User: The target is a phage gp6-like head-tail connector protein from Peptostreptococcaceae, possibly just one domain of it: MASTFINKDEILRKIKLLLSIKSDDYDEKLKYLIDLITDEVSIYTNISNSKLPSQIENIIVDICTKYLKVNNFGIEDIAVSDTKSIKRGDTAIEFNTSNILTTMKSVGYIEQELKLLNHFKRVKMR

The starting design is a 66-residue minibinder: SYEFERLAKEIRRKLDELEKNKVTDPKYLQSVHRKFDPLLRKFPDTKEVQRLRMELFLSIWNMLPQ

The predicted pose of the binder on its target:
Amino acid sequence: MASTFINKDEILRKIKLLLSIKSDDYDEKLKYLIDLITDEVSIYTNISNSKLPSQIENIIVDICTKYLKVNNFGIEDIAVSDTKSIKRGDTAIEFNTSNILTTMKSVGYIEQELKLLNHFKRVKMR
Amino acid sequence: SYEFERLAKEIRRKLDELEKNKVTDPKYLQSVHRKFDPLLRKFPDTKEVQRLRMELFLSIWNMLPQ
């Protein structure tokens, strides 16, 4: 019944739903972000990209949406985030000068997602 | 390291080429990411490596259609 591995088309659909992105104009940018974060998850879990279990799908969605809520990167459909707990000049500054995915890890924005990913780190998928 | 500097030069040369030719094809741009990002992952996650990975990301992001 359910897919065995993550489905990037479903990840894209869920991101657009959660962020109220109504247009397809940004699909190629969003797909690029999904690929980037999927690669980071693959490295973190030591599971190849194509074999990431489907249970990780929503975790990738959550990381992507958190990343986009920090800065919409010109996707005007995304409402400006009111996540004041992560709004420090520090986050905006690092957004401009360094790898934001690394920054999100270091400030604990994705701590819950990393905790969930730890459940899968030693799983080999066929 | 010398291997990292070579890779960085190759990446920046490719990004300059894409910009000069005004490449917007999403599949081609994503193929550039898929070629280089795995190579960058082989290096220790220093600030230099992080900066180059962000440069690759933002350059391609800004070339992709919206």

Where do they meet?

Reply: The binder's second and third helices and its tail lie against the target's helical stretch from Glu28 to Ile43, with Tyr67 and the target loops around Phe73 and Ser98 alongside. The site mixes aromatic and aliphatic side chains with acidic ones. All structures and binding effects here are computed predictions, and none should be taken as an experimental result.

User: Each round is compared with the incumbent, the best design so far. The first is p.Arg53Ile + p.Met54Phe + p.Ile60Tyr, all in the third helix. Arg53 forms a salt bridge with target Glu40, Met54 touches target Ser98, Asn99 and Ile100, and Ile60 meets target Tyr32. Does this reduce predicted affinity?

Reply: Yes, sharply, and no reliable pose emerges. Losing the charge pair or crowding Tyr32 could be responsible, but the three substitutions can't be separated.

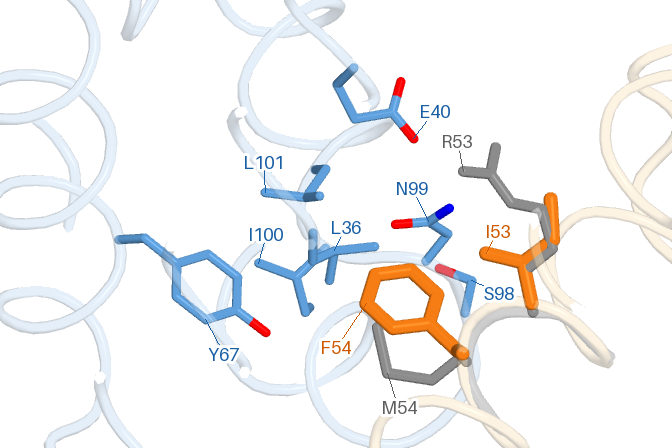
Binder p.Met54Phe and p.Arg53Ile on the earlier pose near target Glu40 and Ser98, with old side chains gray, new ones orange and target residues blue. In every panel, a dashed line is a polar contact in that particular model; the text goes by what most predictions agree on, which may be fewer bonds.

User: Next is p.Arg53Gln + p.Trp61Phe. Trp61, late in the third helix, touches target Lys29, Tyr32, Phe73 and Ile75 and hydrogen-bonds to the Phe73 backbone. Would this be a step backward?

Reply: Yes, predicted binding worsens greatly, with no dependable placement. Glutamine lacks arginine's charge, and phenylalanine lacks tryptophan's breadth and ring NH. Either loss might matter.

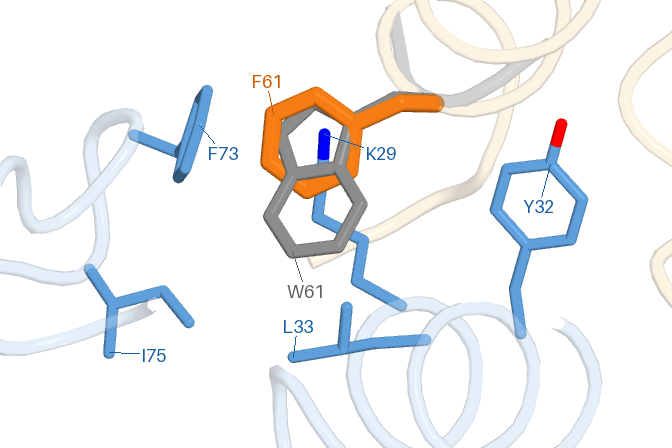
Binder p.Trp61Phe on the earlier pose, with target Lys29, Phe73 and Ile75.

User: What does p.Arg53Lys + p.Phe57His + p.Leu64Lys do to binding? Phe57, midway along the third helix, sits against target Tyr32, Leu36 and Tyr67. Leu64, in the tail, touches target Glu28, Lys29 and Tyr32.

Reply: It weakens predicted binding drastically and leaves the pose uncertain. Position 53 keeps its charge, but two hydrophobic side chains turn polar, which plausibly spoils the packing.

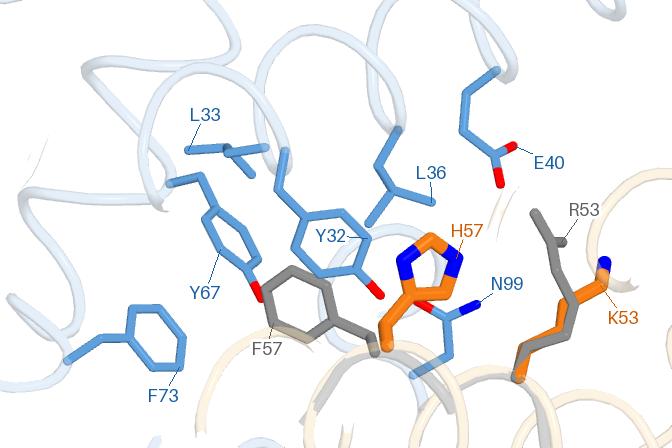
Binder p.Phe57His and p.Arg53Lys on the earlier pose, with target Tyr32, Leu36 and Glu40.

User: Asp37, in the second helix, lies close to the like charge of target Asp39. True or false: compared with the incumbent, p.Asp37Leu changes binding very little.

Reply: True, as modelled. Leucine removes that repulsion and touches target Ser98, which binder Arg53 now hydrogen-bonds to. However, binder Arg41 and Arg53 both lose their salt bridges to target Glu40, so gains and losses may cancel. The starting design remains the incumbent.

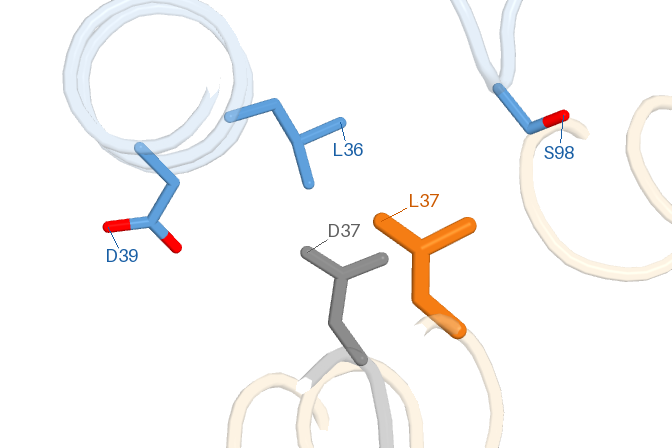
Binder p.Asp37Leu, with target Leu36, Asp39 and Ser98.

User: Gln30, in the second helix, only grazes target Glu28, Tyr32 and Asp35. Does p.Gln30Thr + p.Phe57His reduce the binder's affinity?

Reply: Yes, the predicted drop is large, and the binder finds no convincing position. Histidine at 57 is a suspect, given its hydrophobic surroundings, but threonine may contribute.

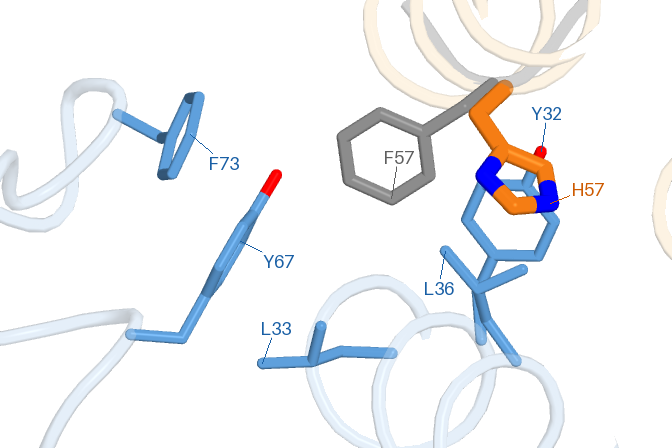
Binder p.Phe57His on the earlier pose, with target Tyr32, Leu36 and Tyr67.

User: Asp45, in the loop before the third helix, just brushes target Thr102. Would p.Asp45Val + p.Phe57Glu be a step backward?

Reply: Yes, modelled binding is much worse, and the arrangement is unresolved. Burying a carboxylate where the phenyl ring sits would be costly, though valine's share is unknown.

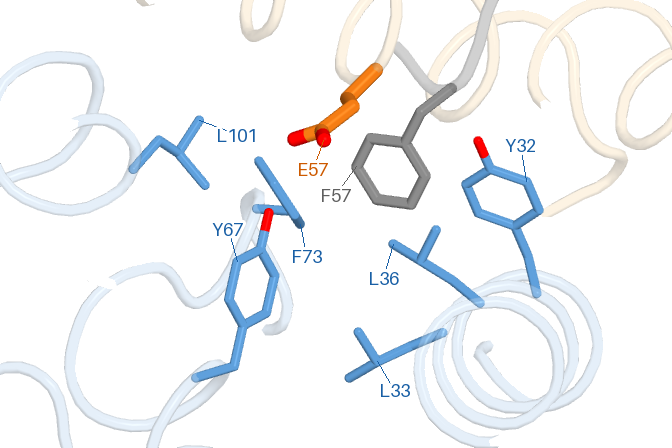
Binder p.Phe57Glu, with target Tyr32, Leu36 and Tyr67.

User: What does p.Gln30Ile do by itself, replacing that lightly touching glutamine?

Reply: It strengthens predicted binding. Ile30 rests against target Tyr32, and binder Phe57 gains contact with target Phe73, while binder Met54 loses target Asn99. A branched hydrocarbon probably covers the tyrosine ring better than a polar amide does. This becomes the incumbent.

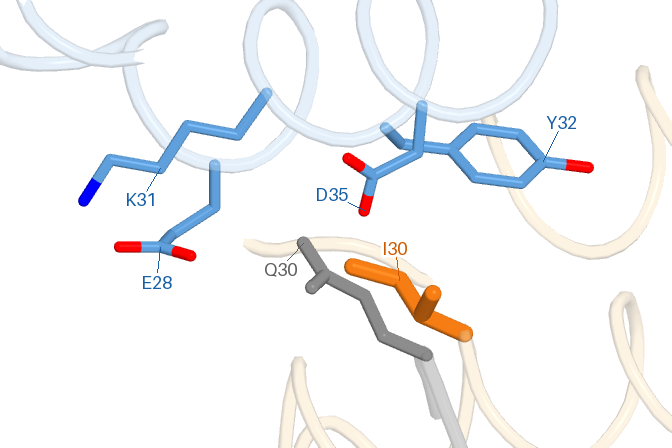
Binder p.Gln30Ile, with target Glu28, Tyr32 and Asp35.

User: Phe57 now nestles among target Tyr32, Leu36 and Phe73. True or false: p.Phe57Leu changes binding very little.

Reply: False; predicted binding deteriorates severely, with no trustworthy pose. Leucine is hydrophobic too, so this spot seems to need the size and flat face of the phenyl ring as well.

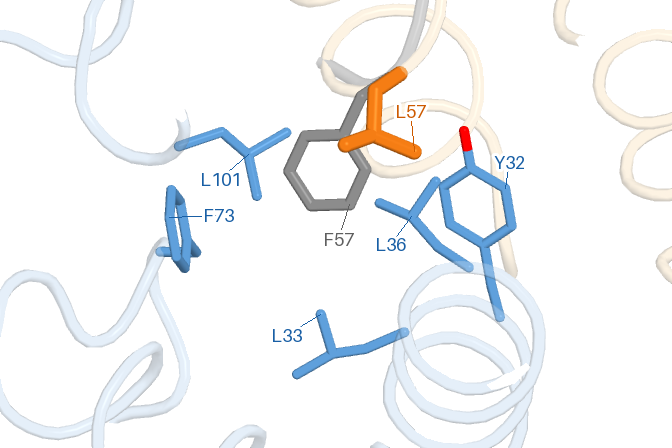
Binder p.Phe57Leu on the earlier pose, with target Tyr32, Leu36 and Phe73.

User: Gln50, early in the third helix, has no consistent target contact in the incumbent. Does p.Gln50Trp reduce affinity?

Reply: Yes, by a wide margin in the prediction, and the docking becomes uncertain. The contacts don't explain it, although a bulky indole might crowd the target near Asn99 and Thr102, which Gln50 touches in the starting design.

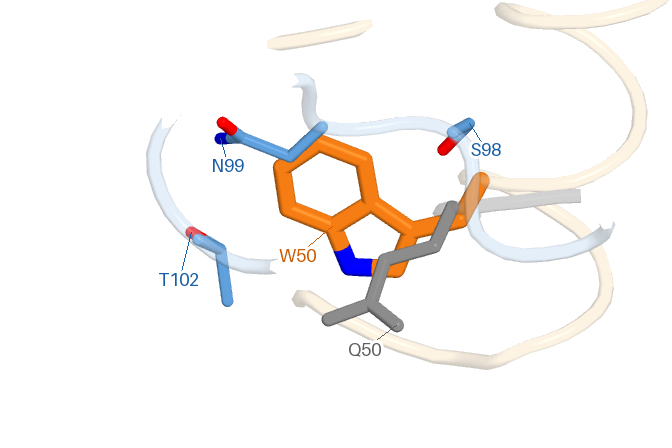
Binder p.Gln50Trp, with target Ser98, Asn99 and Thr102.

User: Arg41, in the second helix, pairs with target Glu40 and leans on target Ile43. Would p.Arg41Lys + p.Phe57His be a step backward?

Reply: Yes, computed binding falls steeply, without a settled pose. Lysine keeps the charge with a shorter reach, but its effect can't be told apart from the histidine's.

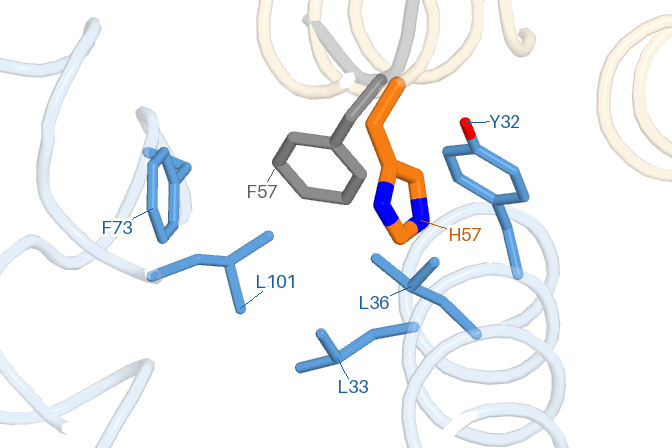
Binder p.Phe57His on the earlier pose, with target Tyr32, Leu36 and Phe73.

User: Then what does p.Phe57His do alone, between target Tyr32, Leu36 and Phe73?

Reply: It weakens predicted binding greatly, again with no reliable placement. Histidine is therefore enough to do the damage, and those combinations say little about their other substitutions. Its ring is aromatic, but probably too small and polar for this patch.

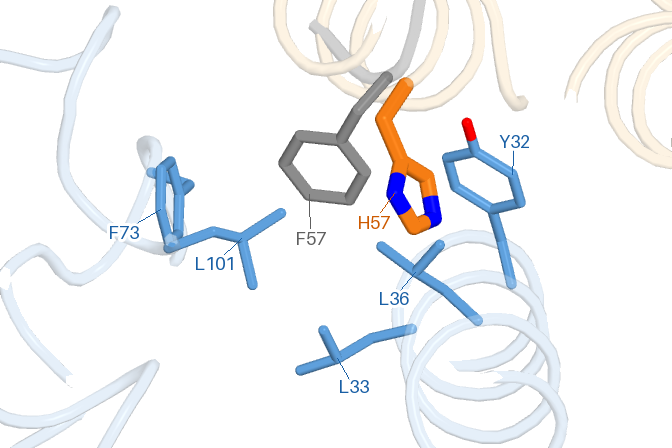
Binder p.Phe57His on the earlier pose, beside target Tyr32, Leu33 and Phe73.

User: Lys27, in the second helix, makes no lasting target contact, while the terminal Gln66 touches target Tyr26. True or false: p.Lys27Glu + p.Gln66Asn changes binding very little.

Reply: False; binding is predicted to improve. Asn66 hydrogen-bonds to target Lys29, which may secure the tail. Glu27 has no steady contact either, but the charge reversal could act indirectly, so neither gets sole credit. Both carry forward.

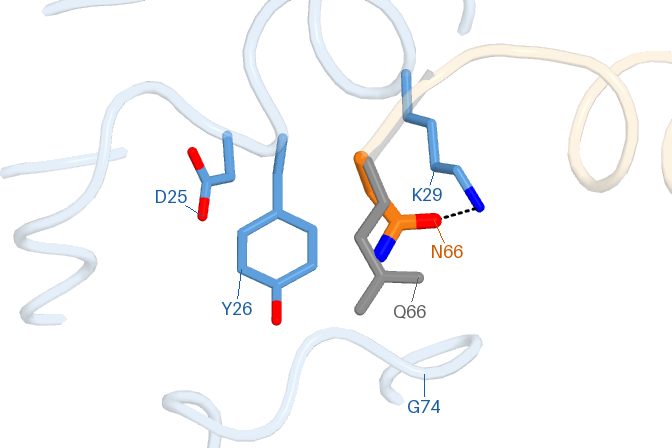
Binder p.Gln66Asn, with target Tyr26 and Lys29.

User: Does p.Leu39Lys + p.Met54Tyr + p.Met63Leu reduce affinity? Met54 lies along the target's Ser98 loop. Leu39, in the second helix, and Met63, in the third, don't consistently touch the target.

Reply: No, it raises predicted affinity, and all three join the incumbent. Tyr54 reaches target Phe73, Thr97 and Ser98, while Lys39 and Leu63 make no regular contact. Binder Ile30 gains target Asp35, binder Arg34 loses its salt bridge there, and binder Leu58 leaves Phe73. A ring with a hydroxyl plausibly suits this border between aromatic and polar surface, though tyrosine isn't tested alone.

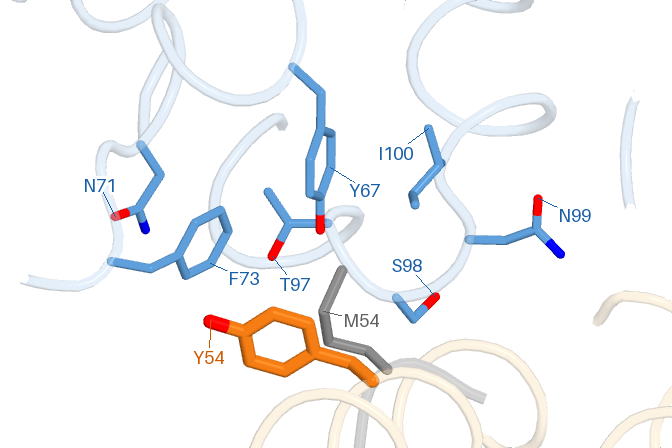
Binder p.Met54Tyr, with target Phe73, Thr97 and Ser98.

User: Ile30, Ile60 and Leu64 all touch target Tyr32, and Leu64 also meets target Glu28 and Lys29. Would p.Ile30Val + p.Ile60Val + p.Leu64Phe be a step backward?

Reply: Yes, a long one in the model, which yields no credible pose. Shrinking two side chains and enlarging another may disturb the fit around the tyrosine, but this round can't assign blame.

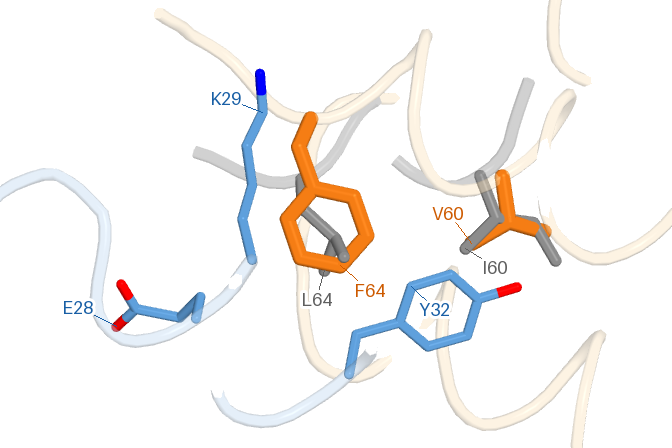
Binder p.Leu64Phe and p.Ile60Val, with target Glu28, Lys29 and Tyr32.

User: Pro65, in the tail, lies against target Glu28. What does p.Pro65Asp do to binding?

Reply: It weakens predicted binding. Asp65 touches target Lys29 instead, and binder Gln50 loses contact with target Ser98. Aspartate may be repelled by Glu28, and the tail may miss proline's rigidity.

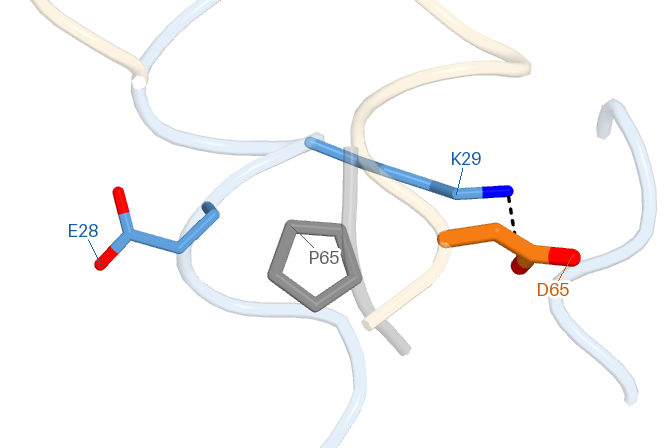
Binder p.Pro65Asp, with target Glu28 and Lys29.

User: Ile60 contacts only target Tyr32. True or false: p.Ile60Thr changes binding very little.

Reply: False; modelled binding deteriorates. Thr60 still touches Tyr32 and adds a hydrogen bond to it, and binder Ile30 gains target Leu36, but binder Phe57 loses Tyr32. The new bond apparently doesn't repay the lost hydrophobic packing.

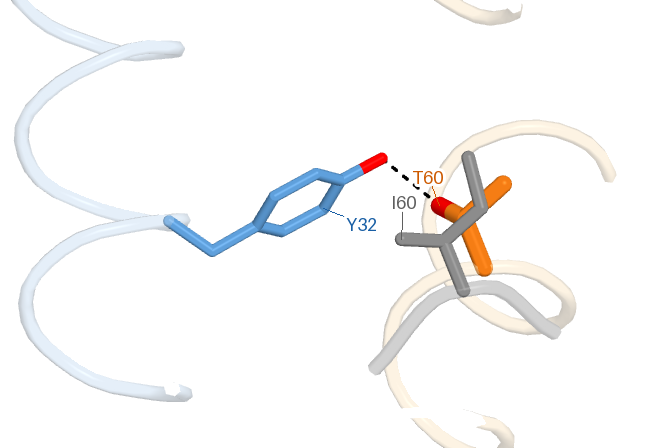
Binder p.Ile60Thr, with target Tyr32.

User: Besides touching target Glu28, Lys29 and Tyr32, Leu64 has a backbone hydrogen bond with Lys29. Does p.Leu64Phe alone reduce affinity?

Reply: Yes, the predicted loss is large. Phe64 keeps the same neighbours but not the hydrogen bond. Binder Trp61 also loses its backbone bond with Lys29, and binder Ile30 and Pro65 part from target Asp35 and Glu28, respectively. Binder Tyr54 and Trp61 gain target Asn96 and Tyr32, yet the larger ring seems to push this end out of register.

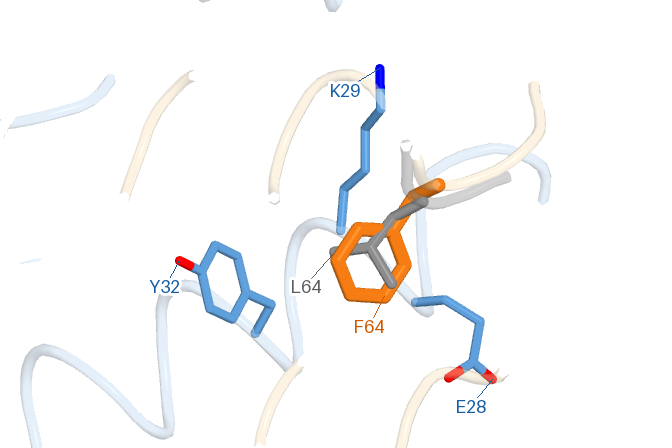
Binder p.Leu64Phe, with target Glu28, Lys29 and Tyr32.

User: Would p.Leu64Gln, against those same target residues, be a step backward?

Reply: Yes, predicted binding worsens drastically, and no pose is well supported. Glutamine is near leucine's size but polar. Taken with phenylalanine, this suggests that the position needs both hydrophobicity and a compact shape.

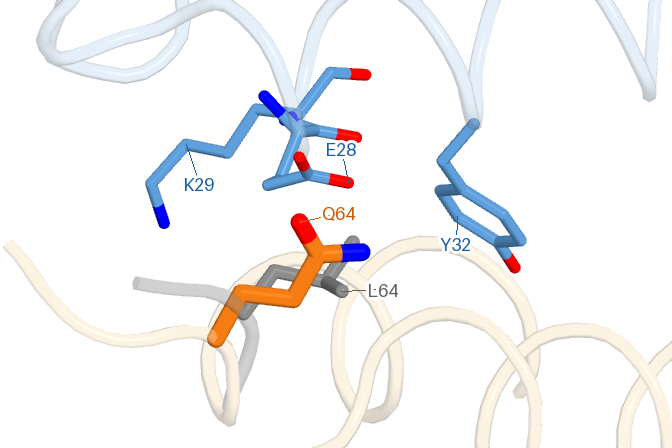
Binder p.Leu64Gln on the earlier pose, with target Glu28, Lys29 and Tyr32.

User: Which design is best overall?

Reply: The one carrying p.Lys27Glu + p.Gln30Ile + p.Leu39Lys + p.Met54Tyr + p.Met63Leu + p.Gln66Asn. It is predicted to bind far better than the starting design, with a confidently modelled interface. Its sequence is: SYEFERLAKEIRRKLDELEKNKVTDPEYLISVHRKFDPKLRKFPDTKEVQRLRYELFLSIWNLLPN

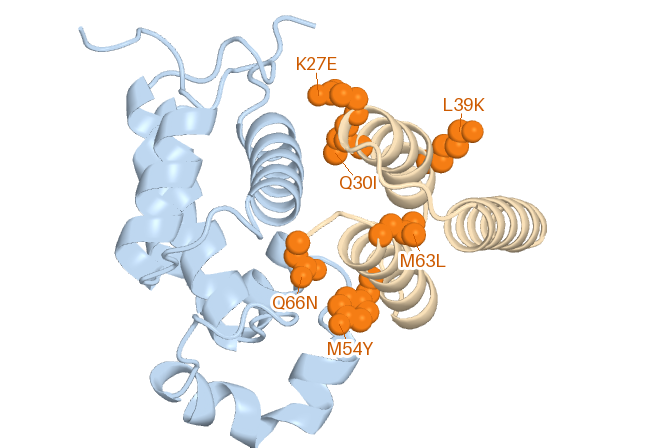
The whole final complex, with the target pale blue, the binder pale orange and side chains that differ from the start as orange spheres.

User: What does this target want from a binder?

Reply: The predictions favor a closely fitted, largely hydrophobic surface around target Tyr32, Leu36 and Phe73. Single substitutions support phenylalanine at binder position 57, isoleucine at 30 and 60, and leucine at 64. Binder His33 hydrogen-bonds to Tyr32, and Trp61 spans target Lys29, Phe73 and Ile75, though neither is tested alone.

At the edges, the predictions favor proline at binder position 65 and, as parts of combinations, Tyr54 toward the target's Ser98 loop and Asn66 beside target Lys29. The best design also pairs binder Arg41 and Arg53 with target Glu40, and binder Arg34 with target Asp39, although the round with leucine at 37 loses both Glu40 bridges without a net predicted cost.

The changes to avoid, on these predictions, are a smaller or polar side chain at binder position 57, a polar one at 60 or 64, a large ring at 50 or 64, and aspartate at 65.